# Mutations in a minibinder against a glutaredoxin domain-containing protein

## The starting design

The starting design was a 74-residue minibinder that laid two helices against a glutaredoxin domain-containing protein from Candidatus Schekmanbacteria. Structures and binding effects were all computed, and none was measured experimentally.

Target sequence, possibly a single domain: MNYDGILFLLRNDKKFCPNCEELRSIWLQNNLSKKIEIKHIDWEDRSEVIKALGEKGCPQFQILTDDKIPGIEVKEYNRNRYLTSVYDISLWWNKKYGAPVRASKE

Starting binder: NSEEDSDDEREMRQLRRYILIYYRIVKRYERQGDIELSEEAMEYMESFFALFQKYAKKKGYKPITLEEFLREAQ

In silico complex, binder last:
């Protein structure tokens, strides 16, 4: 199965990450599970996302396609292209899948 | 302490919001007949309700069932 991207989210069974859940809810509401894989990151061990994207924050979205979407500044780490803001991630999903965009860039 | 109490109350408000968001997703997929997606949304809703109960217990609030929680939020 070829995914278009990987969404790194903090696990929701011990603590709560509102930004992660905002994206998870969009992902689920728009049936993106066949397009975007979710990888769960422990609050206490963020090594997987650090190794992949160079940053420990969540949510993060790694782009696996060659798509270039105007107006979205894509970050890069070891040739891995990624986004770190809910707004940019939701805009990318909007342009690719028609999913809704977060109302504010904040 | 009061800073911890304030953070807990903020967390509970955010949890309440997302429990309701996932509940609406459960109902939407139920109406569409998408059992697998409805069950996935239900798992998230129940997980967040368990966290909500954990905070509620820490704060000394009266225990409440998920059914009562959802009814009160309507």
């Amino acid at each position: 199965m070829n995914y278009d991207g990987i969404l790194f989210l903090l696990r929701n069974d011990k603590k709560f990450c509102p930004n992660c859940e905002e994206l998870r809810s969009i992902w689920l509401q728009n049936n993106l599970s066949k397009k975007i894989e979710i990888k769960h990151i422990d609050w206490e061990d963020r090594s997987e996302v650090i190794k992949a994207l160079g940053e420990k924050g969540c949510p993060q979205f790694q782009i696996l396609t060659d798509d270039k979407i105007p107006g979205i500044e894509v970050k890069e780490y070891n040739r891995n292209r990624y986004l770190t803001s809910v707004y940019d991630i939701s805009l990318w999903w909007n342009k690719k899948y028609g999913a809704p965009v977060r109302a504010s860039k904040e | 302490n009061s800073e911890e109490d304030s953070d807990d109350e903020r967390e509970m408000r955010q949890l309440r919001r997302y429990i309701l968001i996932y509940y609406r997703i459960v109902k939407r997929y139920e109406r569409q007949g998408d059992i697998e997606l409805s069950e996935e949304a239900m798992e998230y809703m129940e997980s967040f309700f368990a966290l909500f109960q954990k905070y509620a217990k820490k704060k000394g609030y009266k225990p409440i069932t998920l059914e009562e929680f959802l009814r009160e939020a309507q």

The binder's first helix ran from the target's loop residue Phe16 along a target helix spanning Pro18 to Asn30. The second lay against the target's Arg24, Trp27 and Leu28 and reached its loop at Asn12 and Lys14. Each trial mutated the incumbent, the best binder so far, and was compared with it.

## Isoleucine 25 to alanine

As far as binding goes, isoleucine 25 to alanine was predicted to be highly detrimental. On the first helix, Ile25 had rested against the target's Ser25, Leu28 and Gln29. The variant could not be placed reliably, perhaps because a methyl group was too small to fill that space.

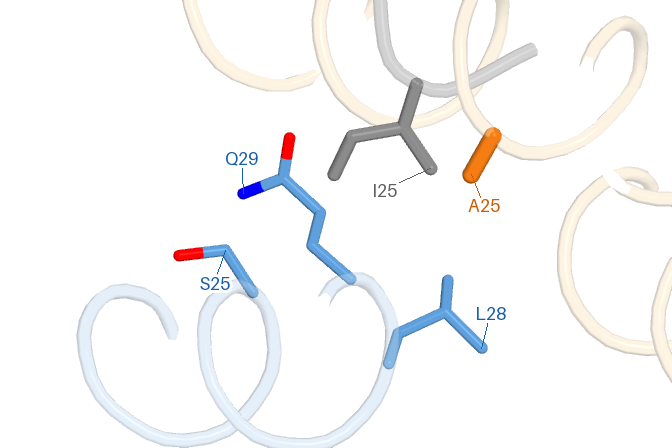
Isoleucine 25 to alanine beside the target's Ser25, Leu28 and Gln29, with the old side chain gray, the new orange and target residues blue. Throughout, dashed lines are the polar contacts of just the one model drawn; the text goes by what most predictions agree on, which may be fewer bonds.

## Tyrosine 29 to phenylalanine and leucine 51 to proline

With tyrosine 29 to phenylalanine and leucine 51 to proline, predicted recognition of the target was poorer. Lacking a hydroxyl, Phe29 on the first helix exchanged hydrogen bonding to the backbone of target Leu28 and Gln29 for packing against Leu28. Pro51 lost leucine's contact with target Lys14 and may have distorted the second helix, where Glu40 also lost its packing.

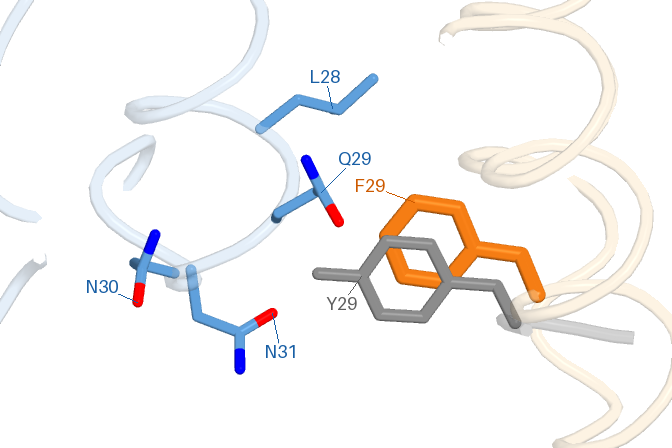
Tyrosine 29 to phenylalanine near the target's Leu28 and Gln29.

## Tyrosine 29 to phenylalanine and glutamate 40 to arginine

Against the incumbent, tyrosine 29 to phenylalanine with glutamate 40 to arginine lost heavily on predicted binding. Phe29 again gave up its hydrogen bonding. On the second helix, Glu40 had lain against target Trp27 and Leu28, whereas Arg40 only grazed Leu28. The binder's Arg28 gained a hydrogen bond to target Gln29, but its Tyr22 lost one to target Glu21.

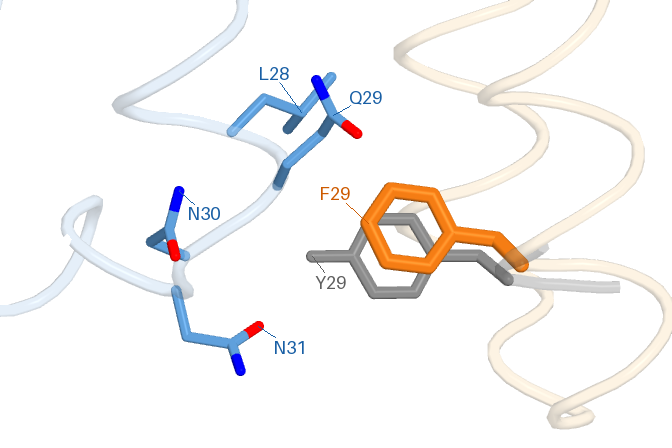
Tyrosine 29 to phenylalanine beside the target's Leu28, Gln29, Asn30 and Asn31.

## Tyrosine 44 to arginine

Tyrosine 44 to arginine greatly weakened predicted binding. The ring, on the second helix, had packed against target Arg24 and Leu28, and the variant had no dependable placement. A flexible cation probably suited neither the neighbouring positive charge nor the nonpolar leucine.

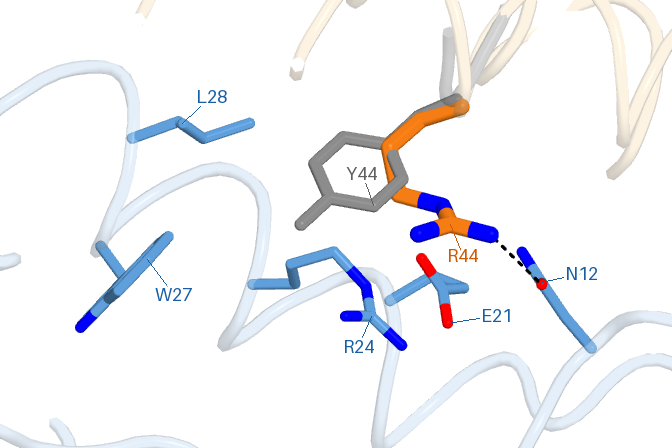
Tyrosine 44 to arginine near the target's Arg24, Trp27 and Leu28.

## Isoleucine 21 to arginine and glutamate 40 to arginine

Together, isoleucine 21 to arginine and glutamate 40 to arginine were computed to be highly detrimental. On the first helix, Ile21 had only brushed target Ser25; Arg21 hydrogen-bonded to it and formed a salt bridge with target Glu22. Arg40 retained the packing on target Trp27 and Leu28 and bonded to Ser33. Although binder Ile25 lost contact with target Ser25, these mostly added contacts did not explain the decline.

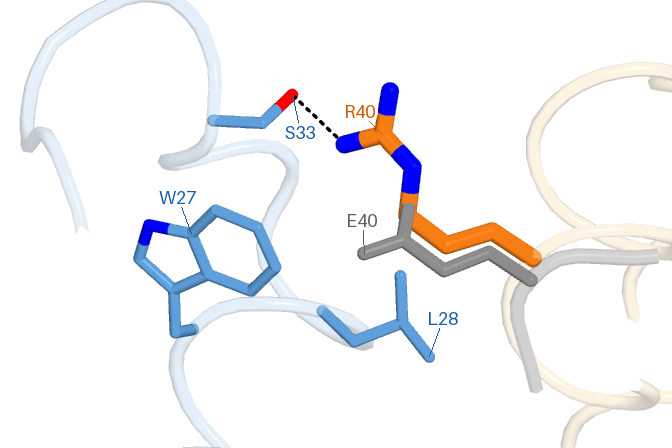
Glutamate 40 to arginine beside the target's Trp27, Leu28 and Ser33.

## Tyrosine 22 to alanine

In the tyrosine 22 to alanine variant, predicted recognition was far poorer. From the first helix, Tyr22 had hydrogen-bonded to target Glu21 and packed against Ser25 and Leu28. Alanine offered neither ring nor hydroxyl, which may explain why no reliable binding arrangement emerged.

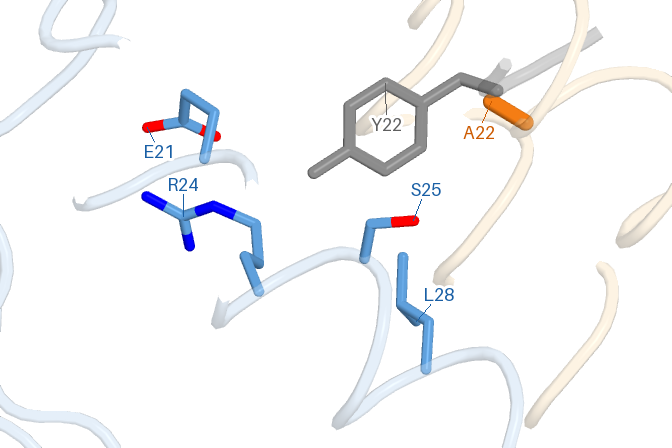
Tyrosine 22 to alanine near the target's Glu21, Ser25 and Leu28.

## Leucine 37 to aspartate and tyrosine 44 to phenylalanine

Leucine 37 to aspartate with tyrosine 44 to phenylalanine fell far behind the incumbent in predicted binding. On the second helix, Leu37 had touched target Asn31, and Tyr44 had covered target Arg24 and Leu28. The variant's position was uncertain. Replacing a nonpolar contact with a charge may have been costly, but the mutations' effects could not be separated.

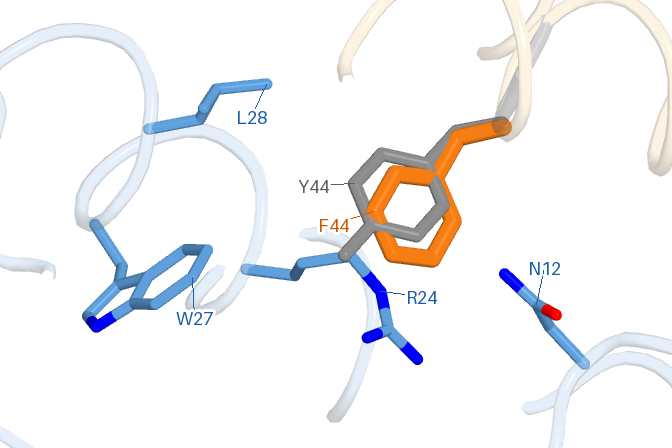
Tyrosine 44 to phenylalanine, with the variant laid onto the earlier design's pose, near the target's Arg24 and Leu28.

## Tyrosine 22 to phenylalanine and phenylalanine 48 to tryptophan

Tyrosine 22 to phenylalanine with phenylalanine 48 to tryptophan weakened modelled binding. Phe22 kept its packing and reached target Arg24, but could not hydrogen-bond to Glu21. On the second helix, Trp48 preserved contacts with target Asn12, Phe16 and Glu21 and also reached Arg24. The extra packing may not have repaid the lost bond, or the indole may have been too bulky.

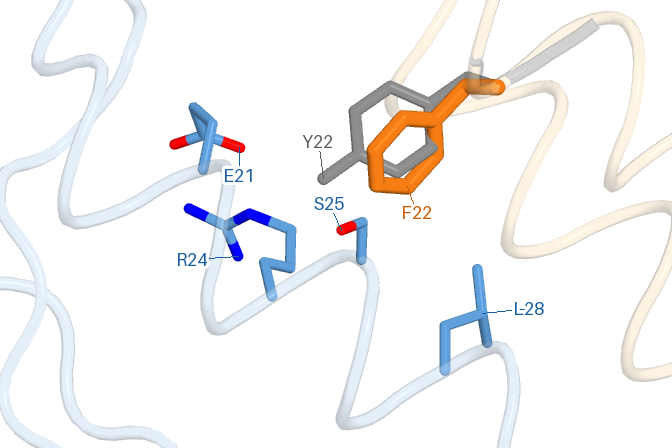
Tyrosine 22 to phenylalanine beside the target's Glu21, Arg24, Ser25 and Leu28.

## Tyrosine 18 to phenylalanine

For predicted binding, tyrosine 18 to phenylalanine was beneficial. This first-helix ring still lay against target Phe16, Glu21 and Glu22 and now reached Pro18, while binder Arg17 gained a salt bridge with target Glu22. The hydroxyl had made no hydrogen bond to the target, so removing it plausibly let the ring settle better. The variant became the incumbent.

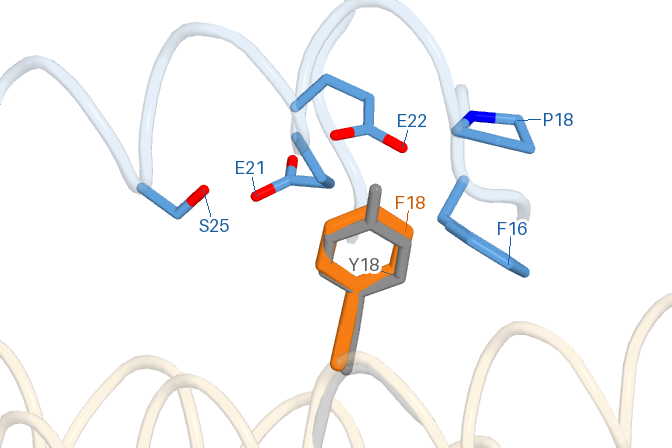
Tyrosine 18 to phenylalanine among the target's Phe16, Pro18, Glu21 and Glu22.

## Isoleucine 25 to asparagine

With isoleucine 25 to asparagine, modelled recognition was much poorer. A polar amide replaced the hydrocarbon lying against target Ser25, Leu28 and Gln29, and the complex could not be modelled with confidence. This incumbent apparently depended on isoleucine's packing.

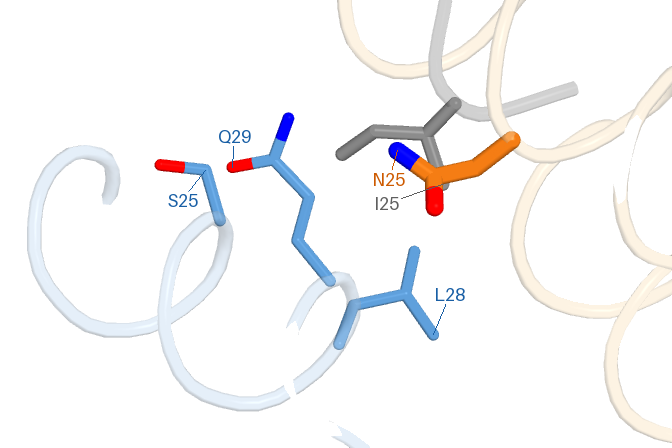
Isoleucine 25 to asparagine near the target's Ser25, Leu28 and Gln29.

## Tyrosine 22 to lysine

Against the incumbent, tyrosine 22 to lysine lost by a wide predicted margin. Lys22 touched target Leu28 but hydrogen-bonded to Ser25 instead of Glu21, despite the latter's complementary charge. Binder Ile25 also slipped off target Leu28. A flexible chain seemed a poor substitute for a ring holding its hydroxyl in place.

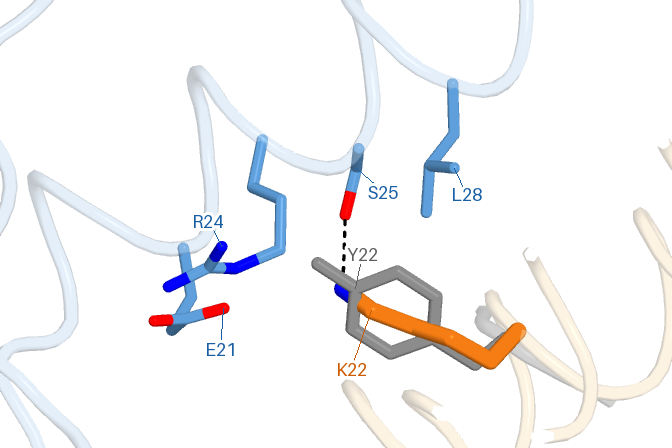
Tyrosine 22 to lysine beside the target's Glu21, Ser25 and Leu28.

## Phenylalanine 18 to isoleucine and glutamate 40 to valine

Phenylalanine 18 to isoleucine with glutamate 40 to valine sharply weakened predicted binding. Phe18 had spanned target Phe16, Pro18, Glu21 and Glu22, and Glu40 had touched target Leu28. No trustworthy placement remained. The shorter, β-branched replacements may have lacked reach, and both are less suited to helices.

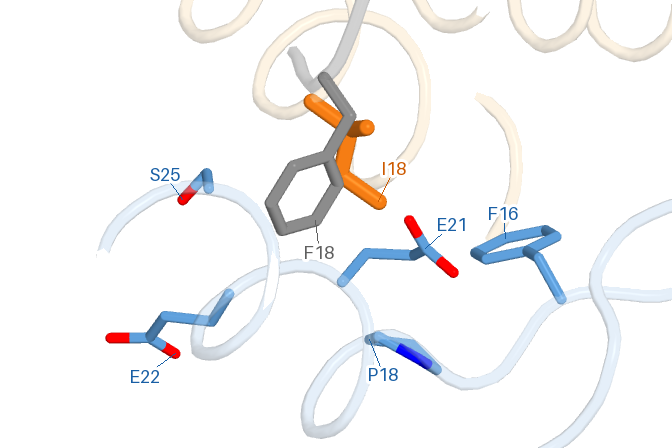
Phenylalanine 18 to isoleucine near the target's Phe16, Pro18, Glu21 and Glu22.

## Isoleucine 25 to valine and serine 47 to methionine

As far as predicted binding goes, isoleucine 25 to valine with serine 47 to methionine was detrimental. The shorter Val25 kept target Leu28 and Gln29 but lost Ser25. On the second helix, Met47 packed against target Asn12, which serine had only skimmed, while binder Leu51 left target Lys14. The losses may have outweighed the gain.

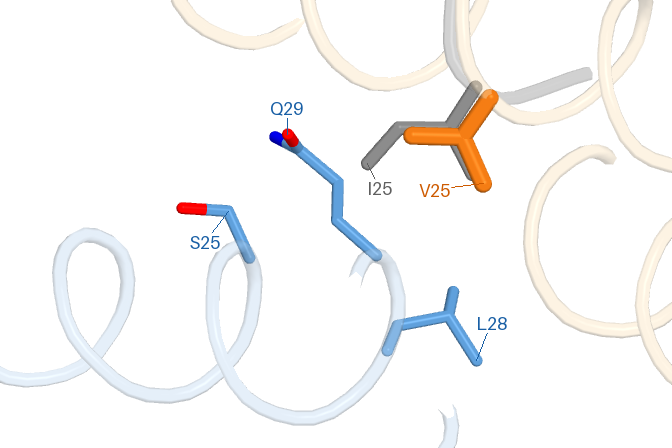
Isoleucine 25 to valine beside the target's Ser25, Leu28 and Gln29.

## Glutamate 11 to isoleucine

In the glutamate 11 to isoleucine variant, predicted recognition was essentially intact. Early in the first helix, Glu11 had packed against target Phe16, which Ile11 scarcely reached, and binder Leu51 lost target Lys14. Position 11 appeared peripheral, and the incumbent was retained.

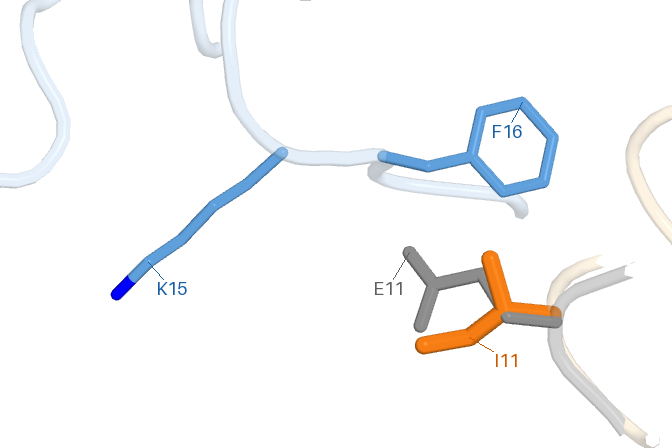
Glutamate 11 to isoleucine near the target's Lys15 and Phe16.

## Tyrosine 44 to glutamate and phenylalanine 48 to tyrosine

Tyrosine 44 to glutamate with phenylalanine 48 to tyrosine was predicted to lose heavily to the incumbent. The original rings had covered target Arg24 and Leu28, and Asn12, Phe16 and Glu21, respectively. The variant found no convincing position. Glutamate could in principle pair with target Arg24, but losing a ring, burying a new hydroxyl, or both may have cost more.

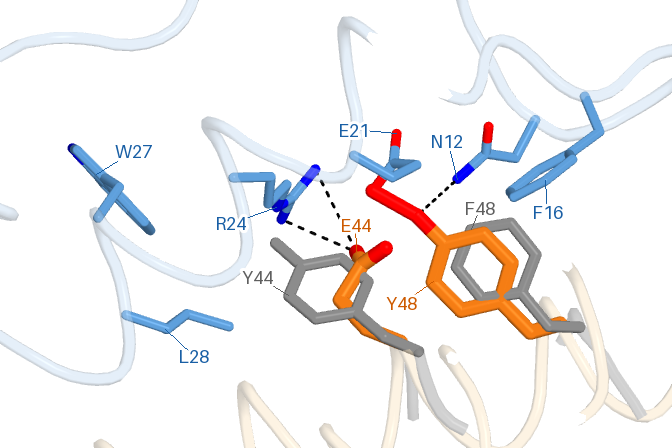
Tyrosine 44 to glutamate and phenylalanine 48 to tyrosine near the target's Asn12, Phe16, Glu21, Arg24 and Leu28.

## Isoleucine 21 to valine

Isoleucine 21 to valine had no appreciable effect on predicted binding. Both side chains made only glancing contact with target Ser25, so the missing methyl group probably mattered little. The incumbent stood.

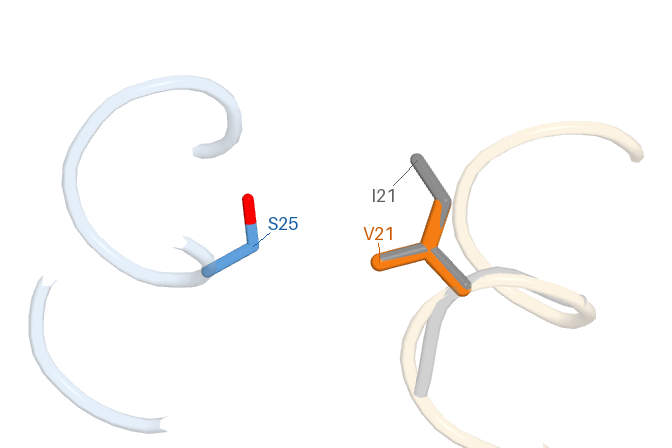
Isoleucine 21 to valine beside the target's Ser25.

## Leucine 15 to methionine and glutamate 40 to isoleucine

Leucine 15 to methionine with glutamate 40 to isoleucine was computed to be beneficial. On the first helix, Met15 kept leucine's contact with target Phe16. Glu40 had packed against target Leu28, whereas Ile40 lightly touched both it and Trp27. Binder Tyr22, Arg28 and Ala41 gained contacts with target Arg24, Gln29 and Leu28, respectively, although the Arg17 salt bridge and Tyr29's bond to target Gln29 disappeared. Removing a charge beside nonpolar residues may have helped, but neither mutation was tested alone. Both were carried forward.

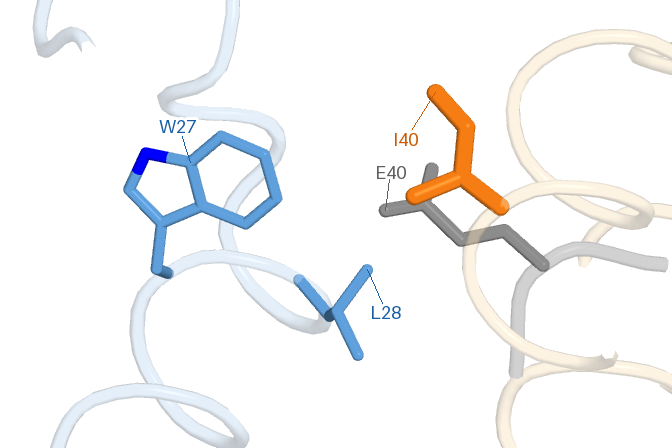
Glutamate 40 to isoleucine beside the target's Trp27 and Leu28.

## Isoleucine 25 to asparagine and tyrosine 44 to phenylalanine

With isoleucine 25 to asparagine and tyrosine 44 to phenylalanine, predicted recognition was better. Asn25 preserved the packing against target Leu28 and Gln29. Phe44 lost the incumbent's contact and hydrogen bond with target His40, but kept Arg24, Leu28 and a backbone hydrogen bond to Asn12, and gained Trp27. Binder Tyr29 now packed against target Leu28, Ile40 against target Trp27, and Tyr55 bonded to the backbone of target Phe16.

Each mutation had appeared in a much poorer variant, so their value seemed to depend on context. Improved nonpolar packing nearby may have made isoleucine dispensable at position 25. The pair entered the incumbent.

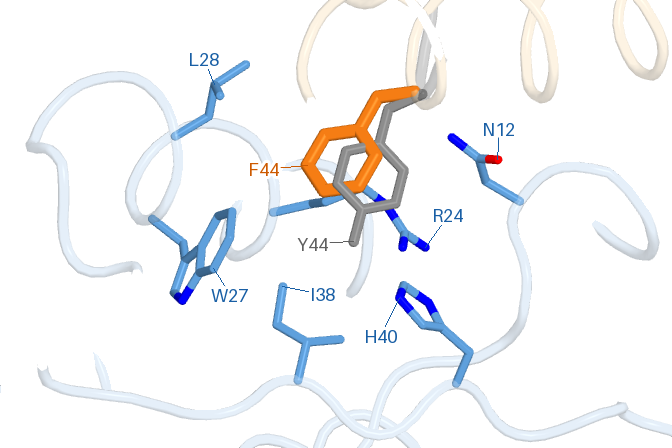
Tyrosine 44 to phenylalanine among the target's Asn12, Arg24, Trp27, Leu28 and His40.

## Leucine 51 to glutamate

Against the incumbent, leucine 51 to glutamate lost badly on predicted binding. Leu51 had by now nestled along the target loop from Asn12 to Phe16, whereas Glu51 touched only Asn12 and Asp13. Binder Phe44 and Tyr55 also lost their hydrogen bonds to that loop. Despite the loop's lysines, the site appeared to prefer nonpolar bulk, and target Asp13 may have repelled the carboxylate.

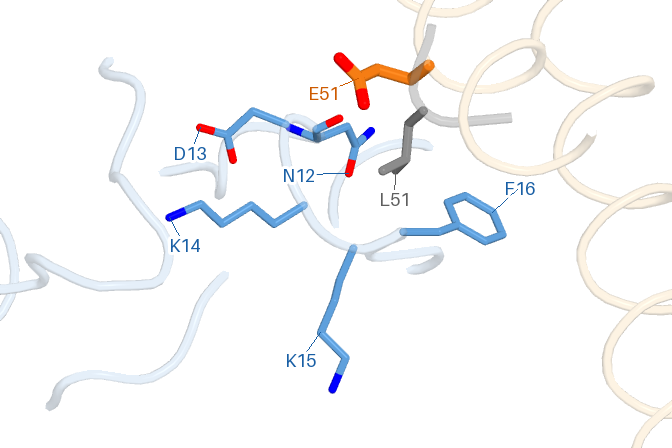
Leucine 51 to glutamate beside the target's Asn12, Asp13, Lys14, Lys15 and Phe16.

## The resulting design

The best design carried leucine 15 to methionine, tyrosine 18 to phenylalanine, isoleucine 25 to asparagine, glutamate 40 to isoleucine and tyrosine 44 to phenylalanine. Its interface was confidently modelled, and its predicted binding was far better than at the start.

Final binder: NSEEDSDDEREMRQMRRFILIYYRNVKRYERQGDIELSEIAMEFMESFFALFQKYAKKKGYKPITLEEFLREAQ

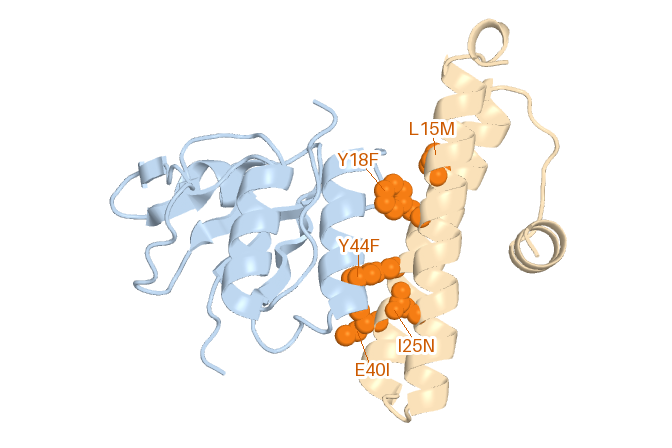
The whole final complex, with the target pale blue, the binder pale orange and side chains differing from the start as orange spheres.

## What the target asked of a binder

The predictions favored nonpolar and aromatic cover over two target patches. Around target Phe16 and its loop, this came from binder Met15, Phe18, Phe48, Leu51 and Tyr55, with phenylalanine preferred to tyrosine at position 18. Around target Arg24, Trp27 and Leu28, it came from an aromatic ring at binder position 44, supported by Ile40 and Ala41. Tyrosine was favored at binder positions 22 and 29, where it hydrogen-bonded to target Glu21 and the Leu28 backbone, although the evidence at 29 came only from paired mutations.

Binder position 25 needed enough bulk to meet target Leu28 and Gln29, and accepted asparagine only alongside other changes. Positions 11 and 21 tolerated isoleucine and valine, respectively. The predictions argued against alanine at 22 or 25 and charged residues at 22, 44 or 51, and, less directly, against arginine at 21 or 40, aspartate at 37 and proline at 51. Added polar contacts did not make a design better by themselves; the favored designs kept both patches well packed.